Student: The target is a YlbF family regulator from Oscillospiraceae: MQDIMDKAKELGIMIAESEEFKAFKLAEANQLDDKEAVELMMEYHTTREDLTKKASNPDITKEEFEVIQNDAKAAFEKIMANRSIAAYVDAQQNFSNLMSKINGILGYYVSGKDNEEGCTGSCSSCGGCHH

The starting binder is a nanobody: QVQLVESGGGLVQAGGSLRLSCTASGRTSSIIMWAWFRQAPGKEREFLATVVIRKDRTYYMDSVKGRFTISRDKGKNTVYLQMDSLKPEDTAVYYCTALLKWFIGTFYWGQGTQVTVSS

Predicted starting complex, target first:
Amino acid sequence: MQDIMDKAKELGIMIAESEEFKAFKLAEANQLDDKEAVELMMEYHTTREDLTKKASNPDITKEEFEVIQNDAKAAFEKIMANRSIAAYVDAQQNFSNLMSKINGILGYYVSGKDNEEGCTGSCSSCGGCHH
Amino acid sequence: QVQLVESGGGLVQAGGSLRLSCTASGRTSSIIMWAWFRQAPGKEREFLATVVIRKDRTYYMDSVKGRFTISRDKGKNTVYLQMDSLKPEDTAVYYCTALLKWFIGTFYWGQGTQVTVSS
């Protein structure tokens, strides 16, 4: 009677009405209206690109890589001092957790419960056990 | 998944104007903001201006505020940078960028277009 597409539509509506999604969209709008947040994110993206380029050097030493890791951490900490960005990161994490749970449920039934013929590993998800 | 093509660069006298264009193709419906950067020889890339899609909010760095205007054409997936009152120090390669995800996204970049302002 009800086809798979009707159920997918119902799920999509419920996700869009969830508190996680609403909070995520509000936090997104708030930081995009925050001039400081926009400027910090422009700087952050440029810094991350420069650090990624340095990290891809085939001759990189362990010490150089550790400096790059510390610089990446410092760049992230700088943007997190902005309240709008911090609120967005938190809201994004909460929404991402909701979507991860939903995807886990879907994966469970598509791959079969515990994968009676396929996956024999003891893990919280088949994706986490694979080689 | 987004490709950007810039045009409109060239030579211009100080005090003159240029209009840069940047057109996107690919998964353009997920773009959340456009930006212009520039890089002069021997210097780091400098952020200039951005337009945030949801409200068409624009932000400008002080070095170009009042002289440069960012705008976009929703129907053509195109962003513009109108540059007026150009100065020799505006000489640089200008890059269009698009950002698809605010925090974890990567800027998609065009190839750049040279702007040279003679005194």

Where do they meet?

Tutor: On a mostly helical surface. Numbering each chain sequentially, binder M33, A35, F37 and F47 surround target M42. In CDR2, Y59 hydrogen-bonds to the backbone of target L32 and D33, while CDR3's W102 and F103 cover target M41 and Y88. Every structure and outcome here comes from computation, none from measurement.

Student: Can I make A35Y, Y59F and L99Q without losing binding?

Tutor: No, predicted binding drops. A35Y adds bulk beside target M42, and Y59F removes a hydroxyl. Without a reliable pose, the cause stays open.

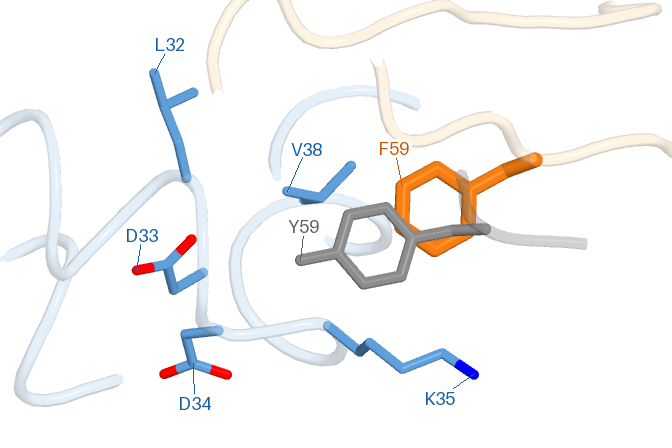
Y59F, with the old side chain gray, the new one orange, and target residues including L32, D33 and V38 blue. Dashes in these pictures mark polar contacts in a single prediction; the description keeps to bonds found in a majority of the models.

Student: What happens with R54E, G105R and F107Y?

Tutor: Modelled binding gets weaker. G105 and F107 lie by target H45, where larger, more polar groups may fit poorly, but the variant cannot be placed with confidence.

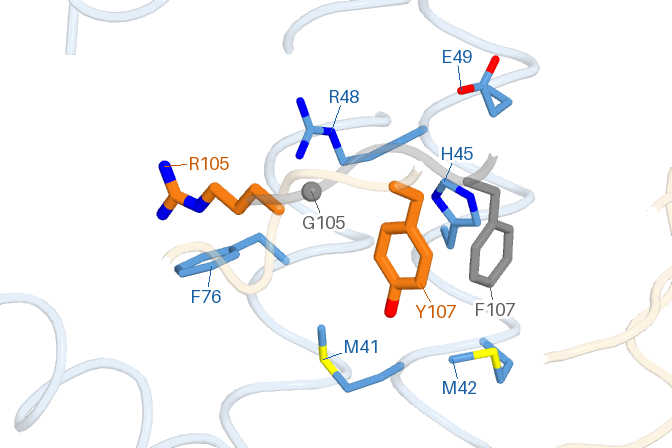
F107Y and G105R beside target M42, H45 and E49.

Student: Do Y59T, W102R and I104V push affinity up or down?

Tutor: Down, in the prediction. Two rings touching target V38 disappear, and a charge replaces tryptophan in a largely hydrophobic patch. That could be costly, though no dependable pose confirms it.

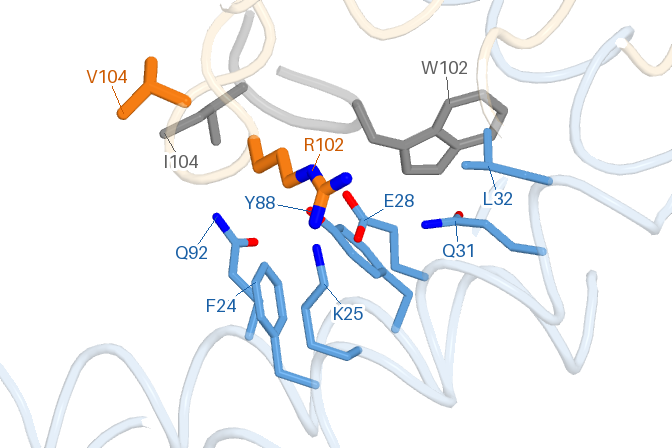
W102R and I104V, overlaid on the earlier pose, near target Q31, L32 and Y88.

Student: How does binding shift with I32L, V52I and F107L?

Tutor: It is predicted to shift upward, making this the working design. The longer I52 reaches target V38 as well as L32. Binder L107 keeps target H45 but releases M42, and framework F37 and W109 gain target T46. Binder residue 32 has no steady contact either way. Broader packing may explain the gain.

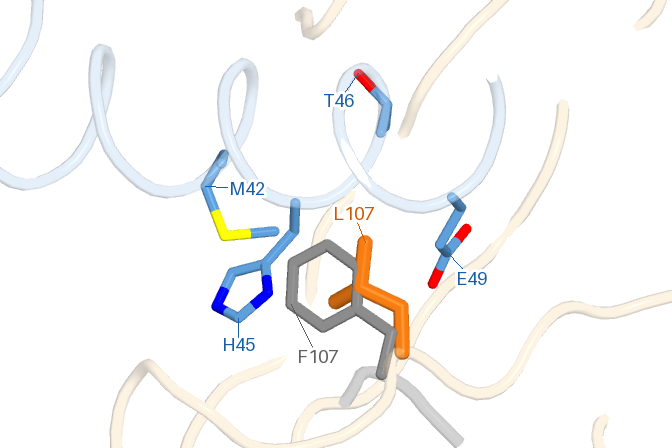
F107L beside target M42, H45 and T46.

Student: Does binding survive F103L and L107E intact?

Tutor: No, it is expected to weaken sharply, with no trustworthy pose. Position 103 loses its ring against target M41 and Y88, and 107 turns acidic where it lay against target H45. Burying that charge could be expensive.

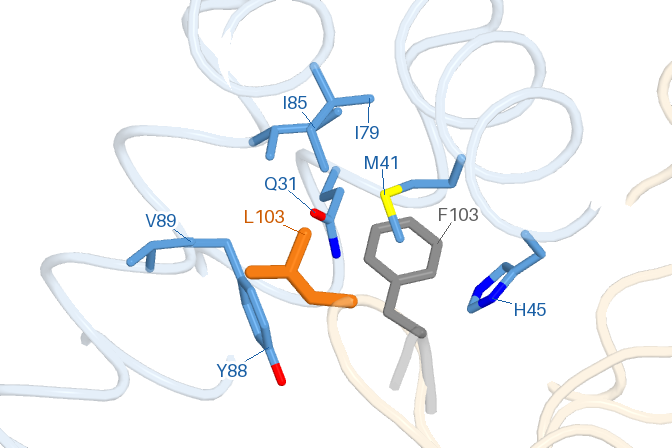
F103L near target M41, Y88 and V89.

Student: How do R57W and G105L affect the bound state?

Tutor: The modelled complex is strongly destabilised. R57W removes a salt bridge to target D33, and G105L adds bulk near target H45. The pose is uncertain, and either could be responsible.

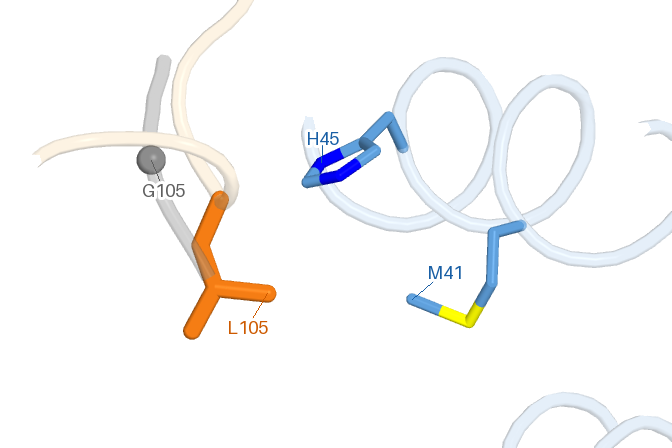
G105L, overlaid on the earlier pose, beside target M41 and H45.

Student: Can I make R57H and Y59D without losing binding?

Tutor: No, predicted binding falls steeply, and no clear pose emerges. Both original side chains hold target D33. Removing the arginine and adding an acid nearby plausibly turns attraction into repulsion.

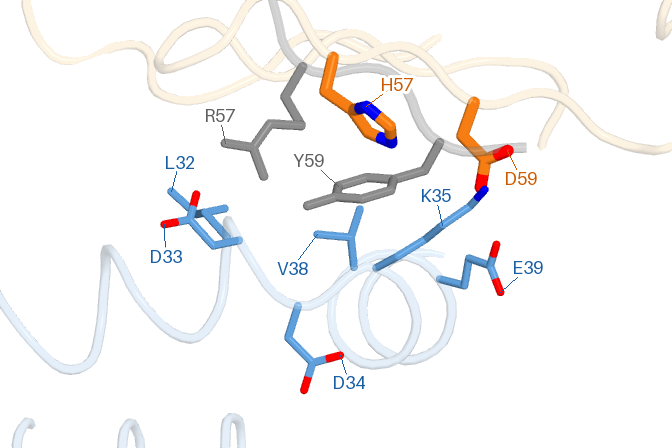
Y59D and R57H near target L32, D33 and K35.

Student: What happens with L99F, F103W and I104T?

Tutor: Predicted binding is roughly unchanged, so the working design stays. F99 rests on target M42 and H45, and W103 adds target F76, I79 and V89. Position 104 still lacks steady contact, and binder F47 loses target E39. The extra aromatic packing brings no net benefit.

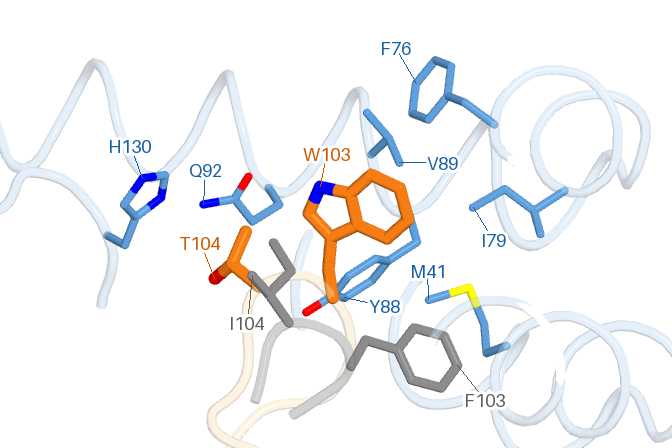
F103W and I104T near target M41, F76 and Y88.

Student: Do R54Y, Y59F and I104V push affinity up or down?

Tutor: Neither, the prediction suggests, so none is kept. Y54 trades a salt bridge with target D33 for packing against target A29 and L32. F59 loses its hydrogen bonds but still lies against target K35 and V38, while V104 stays uninvolved. Packing may offset the polar losses.

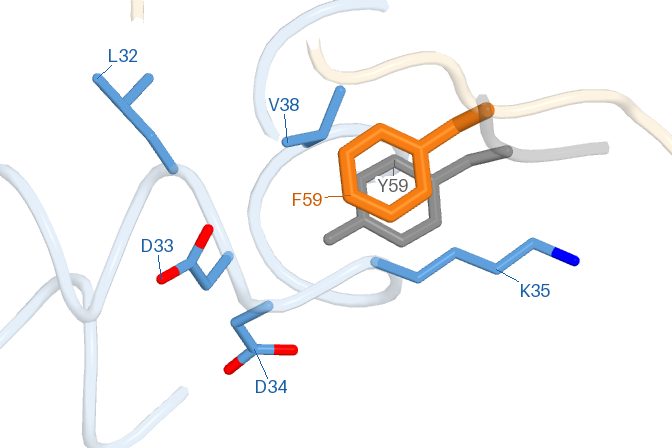
Y59F beside target D33, K35 and V38.

Student: How does binding shift with M33L and F103L?

Tutor: Computed binding shifts upward, and both join the working design. L33 settles against target M42, which methionine only grazed. L103 retains target M41 and Y88, so no ring is needed for those contacts. This points to L107E in the earlier pairing, although M33L could be compensating here.

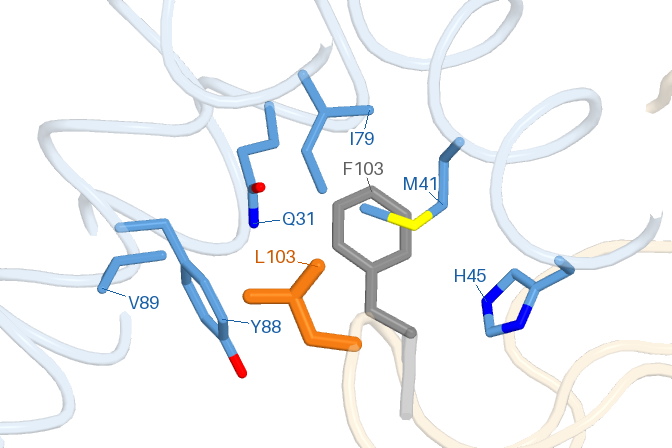
F103L near target M41, I79 and Y88.

Student: Does binding survive Y59F, L103F and G105A intact?

Tutor: No, it weakens greatly in the model. F59 loses the hydrogen bonds to the target backbone, and F103 leaves target M41 and Y88, merely brushing Q92. A105 preserves its backbone bond to target H45, so the other two look likelier causes.

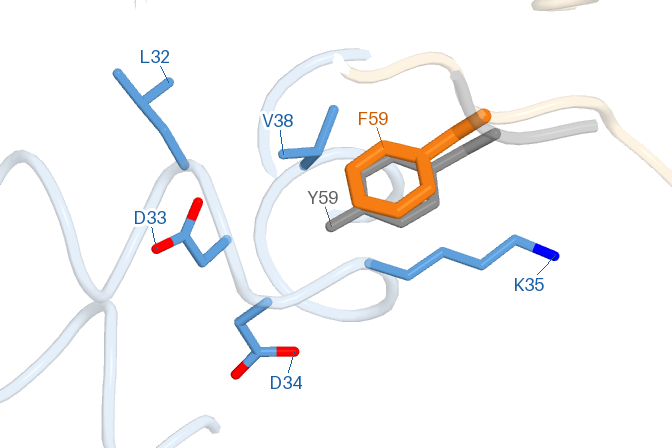
Y59F near target L32, D33 and K35.

Student: How do W102V and G105E affect the bound state?

Tutor: It is predicted to be destabilised. W102 spans target Q31, L32, V38, M41 and Y88, whereas valine meets only target E28. Both positions also lose backbone hydrogen bonds to target H45, which may matter as much as the packing.

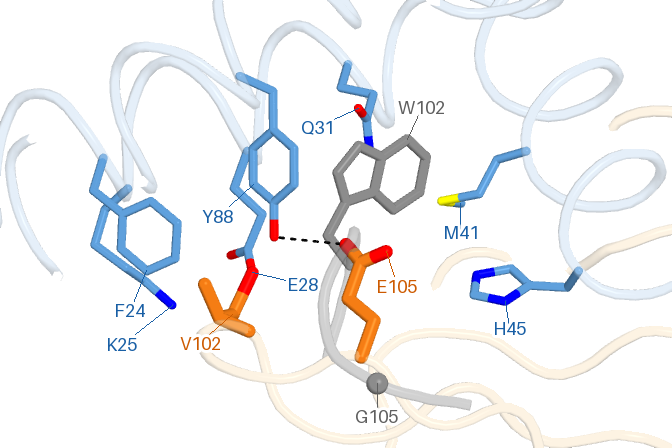
W102V and G105E near target E28, M41 and H45, with the old binder overlaid on the new pose.

Student: Can I make K55N and W102G without losing binding?

Tutor: Yes, predicted binding improves, and both are carried forward. N55 hydrogen-bonds to target D33, which lysine scarcely reached. G102 gives up tryptophan's contacts but bonds through its backbone to target Y88. Binder L103 now meets target Q92 and I104 meets target Y44, suggesting that CDR3 rearranges. Binder K101 ends up near the like-charged target K25.

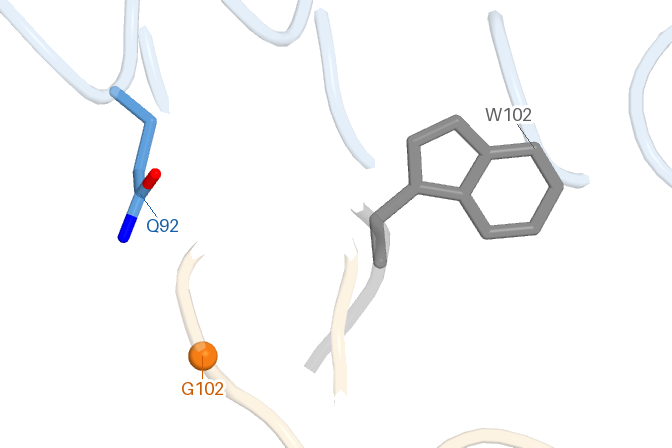
W102G near target Q92, with the old binder overlaid on the new pose.

Student: What happens with W34M, K101S and L103N?

Tutor: Modelled binding improves, and all three enter the working design. S101 replaces that repulsion with hydrogen bonds to target K25 and E28, a plausible but unisolated cause. N103 leaves target Q92 and only skims Y88, while binder position 34 has no steady contact before or after.

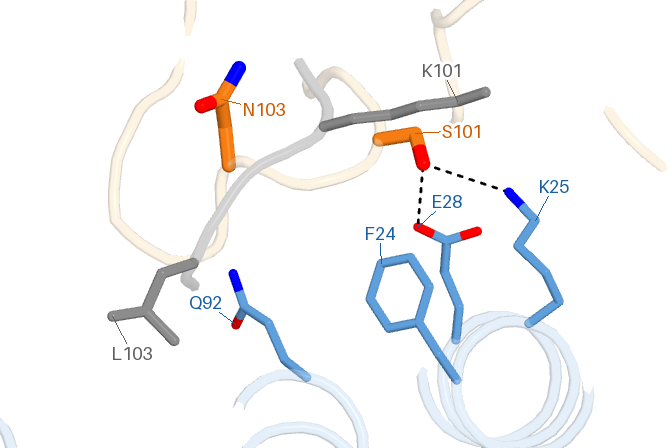
K101S and L103N near target K25, E28 and Q92.

Student: Do L32G, R54Y and Y59W push affinity up or down?

Tutor: Far down, by prediction. Glycine sheds most of binder L32's packing against target E28 and L32. Y54 hydrogen-bonds to target D33 but cannot form the salt bridge, and W59 keeps its packing without the bonds to the target backbone. These losses probably add up.

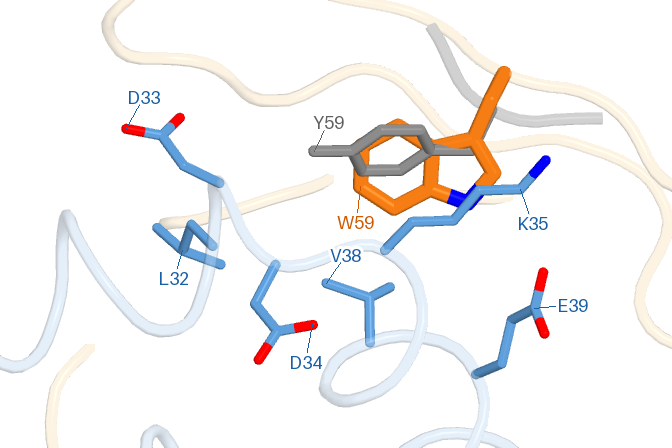
Y59W beside target D33, K35 and V38.

Student: How does binding shift with I52V, Y59I and L99T?

Tutor: Predicted binding shifts sharply downward. V52 still touches target L32, and position 99 remains marginal. However, I59 loses tyrosine's hydrogen bonds, and binder N55 and R57 both release target D33, suggesting that the polar network loosens together.

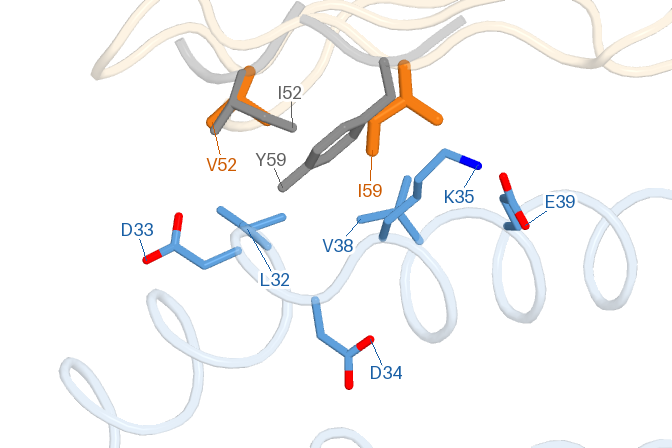
Y59I and I52V near target L32, D33 and V38.

Student: Does binding survive R54V, Y59T and I104L intact?

Tutor: No, computed binding is much weaker. V54 loses target A29 and D33, T59 retains only target K35, and N55 also lets go of target D33. L104 adds target F76, apparently too little to compensate.

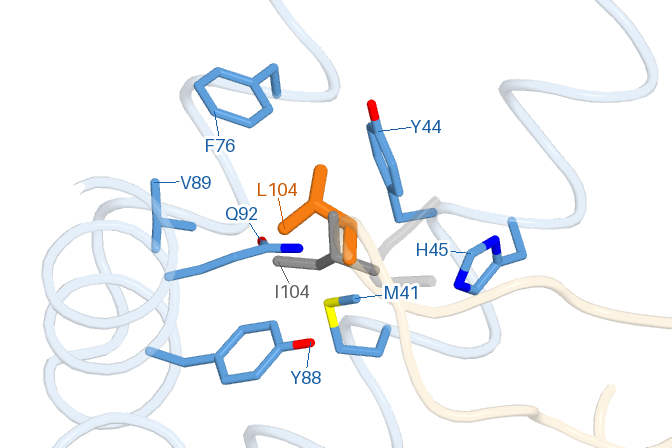
I104L near target M41, F76 and Y88.

Student: Which design is best overall?

Tutor: The working design carrying I32L, M33L, W34M, V52I, K55N, K101S, W102G, F103N and F107L. Its predicted binding is far better than the start's, and its interface is confidently modelled.

Its sequence is: QVQLVESGGGLVQAGGSLRLSCTASGRTSSILLMAWFRQAPGKEREFLATVIIRNDRTYYMDSVKGRFTISRDKGKNTVYLQMDSLKPEDTAVYYCTALLSGNIGTLYWGQGTQVTVSS

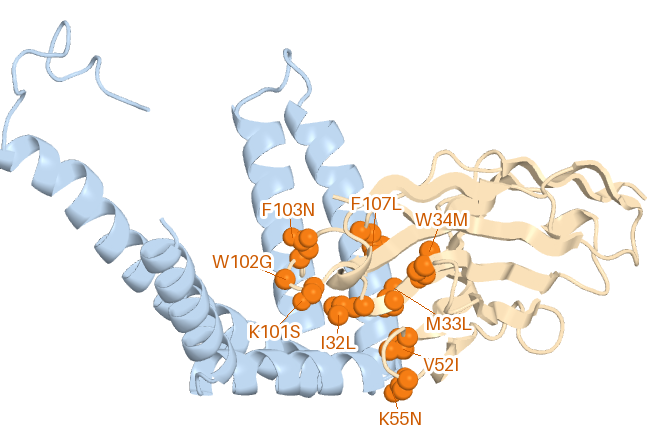
The final complex, with the target pale blue, the binder pale orange, and side chains that differ from the start as orange spheres.

Student: What does this target want from a binder?

Tutor: The predictions favor a polar grip around target D33: arginines at binder 54 and 57, asparagine at 55, and tyrosine at 59, which both packs and hydrogen-bonds. They favor medium aliphatic side chains at binder 32 and 52 against target L32, at 33 and 107 against target M42, and at 104 against target M41 and Y88. Framework F37 and F47 also cover target M42, and R45 pairs with target E49. In CDR3, small residues suit 101 and 102, with serine bonding to target K25 and E28 and the loop's backbone holding target H45 and Q92.

They lean against positive charge near target K25, bulk at binder 105, acid at 107, and replacing Y59, although one Y59F variant holds level. Since the substitutions come in groups, each preference is an inference.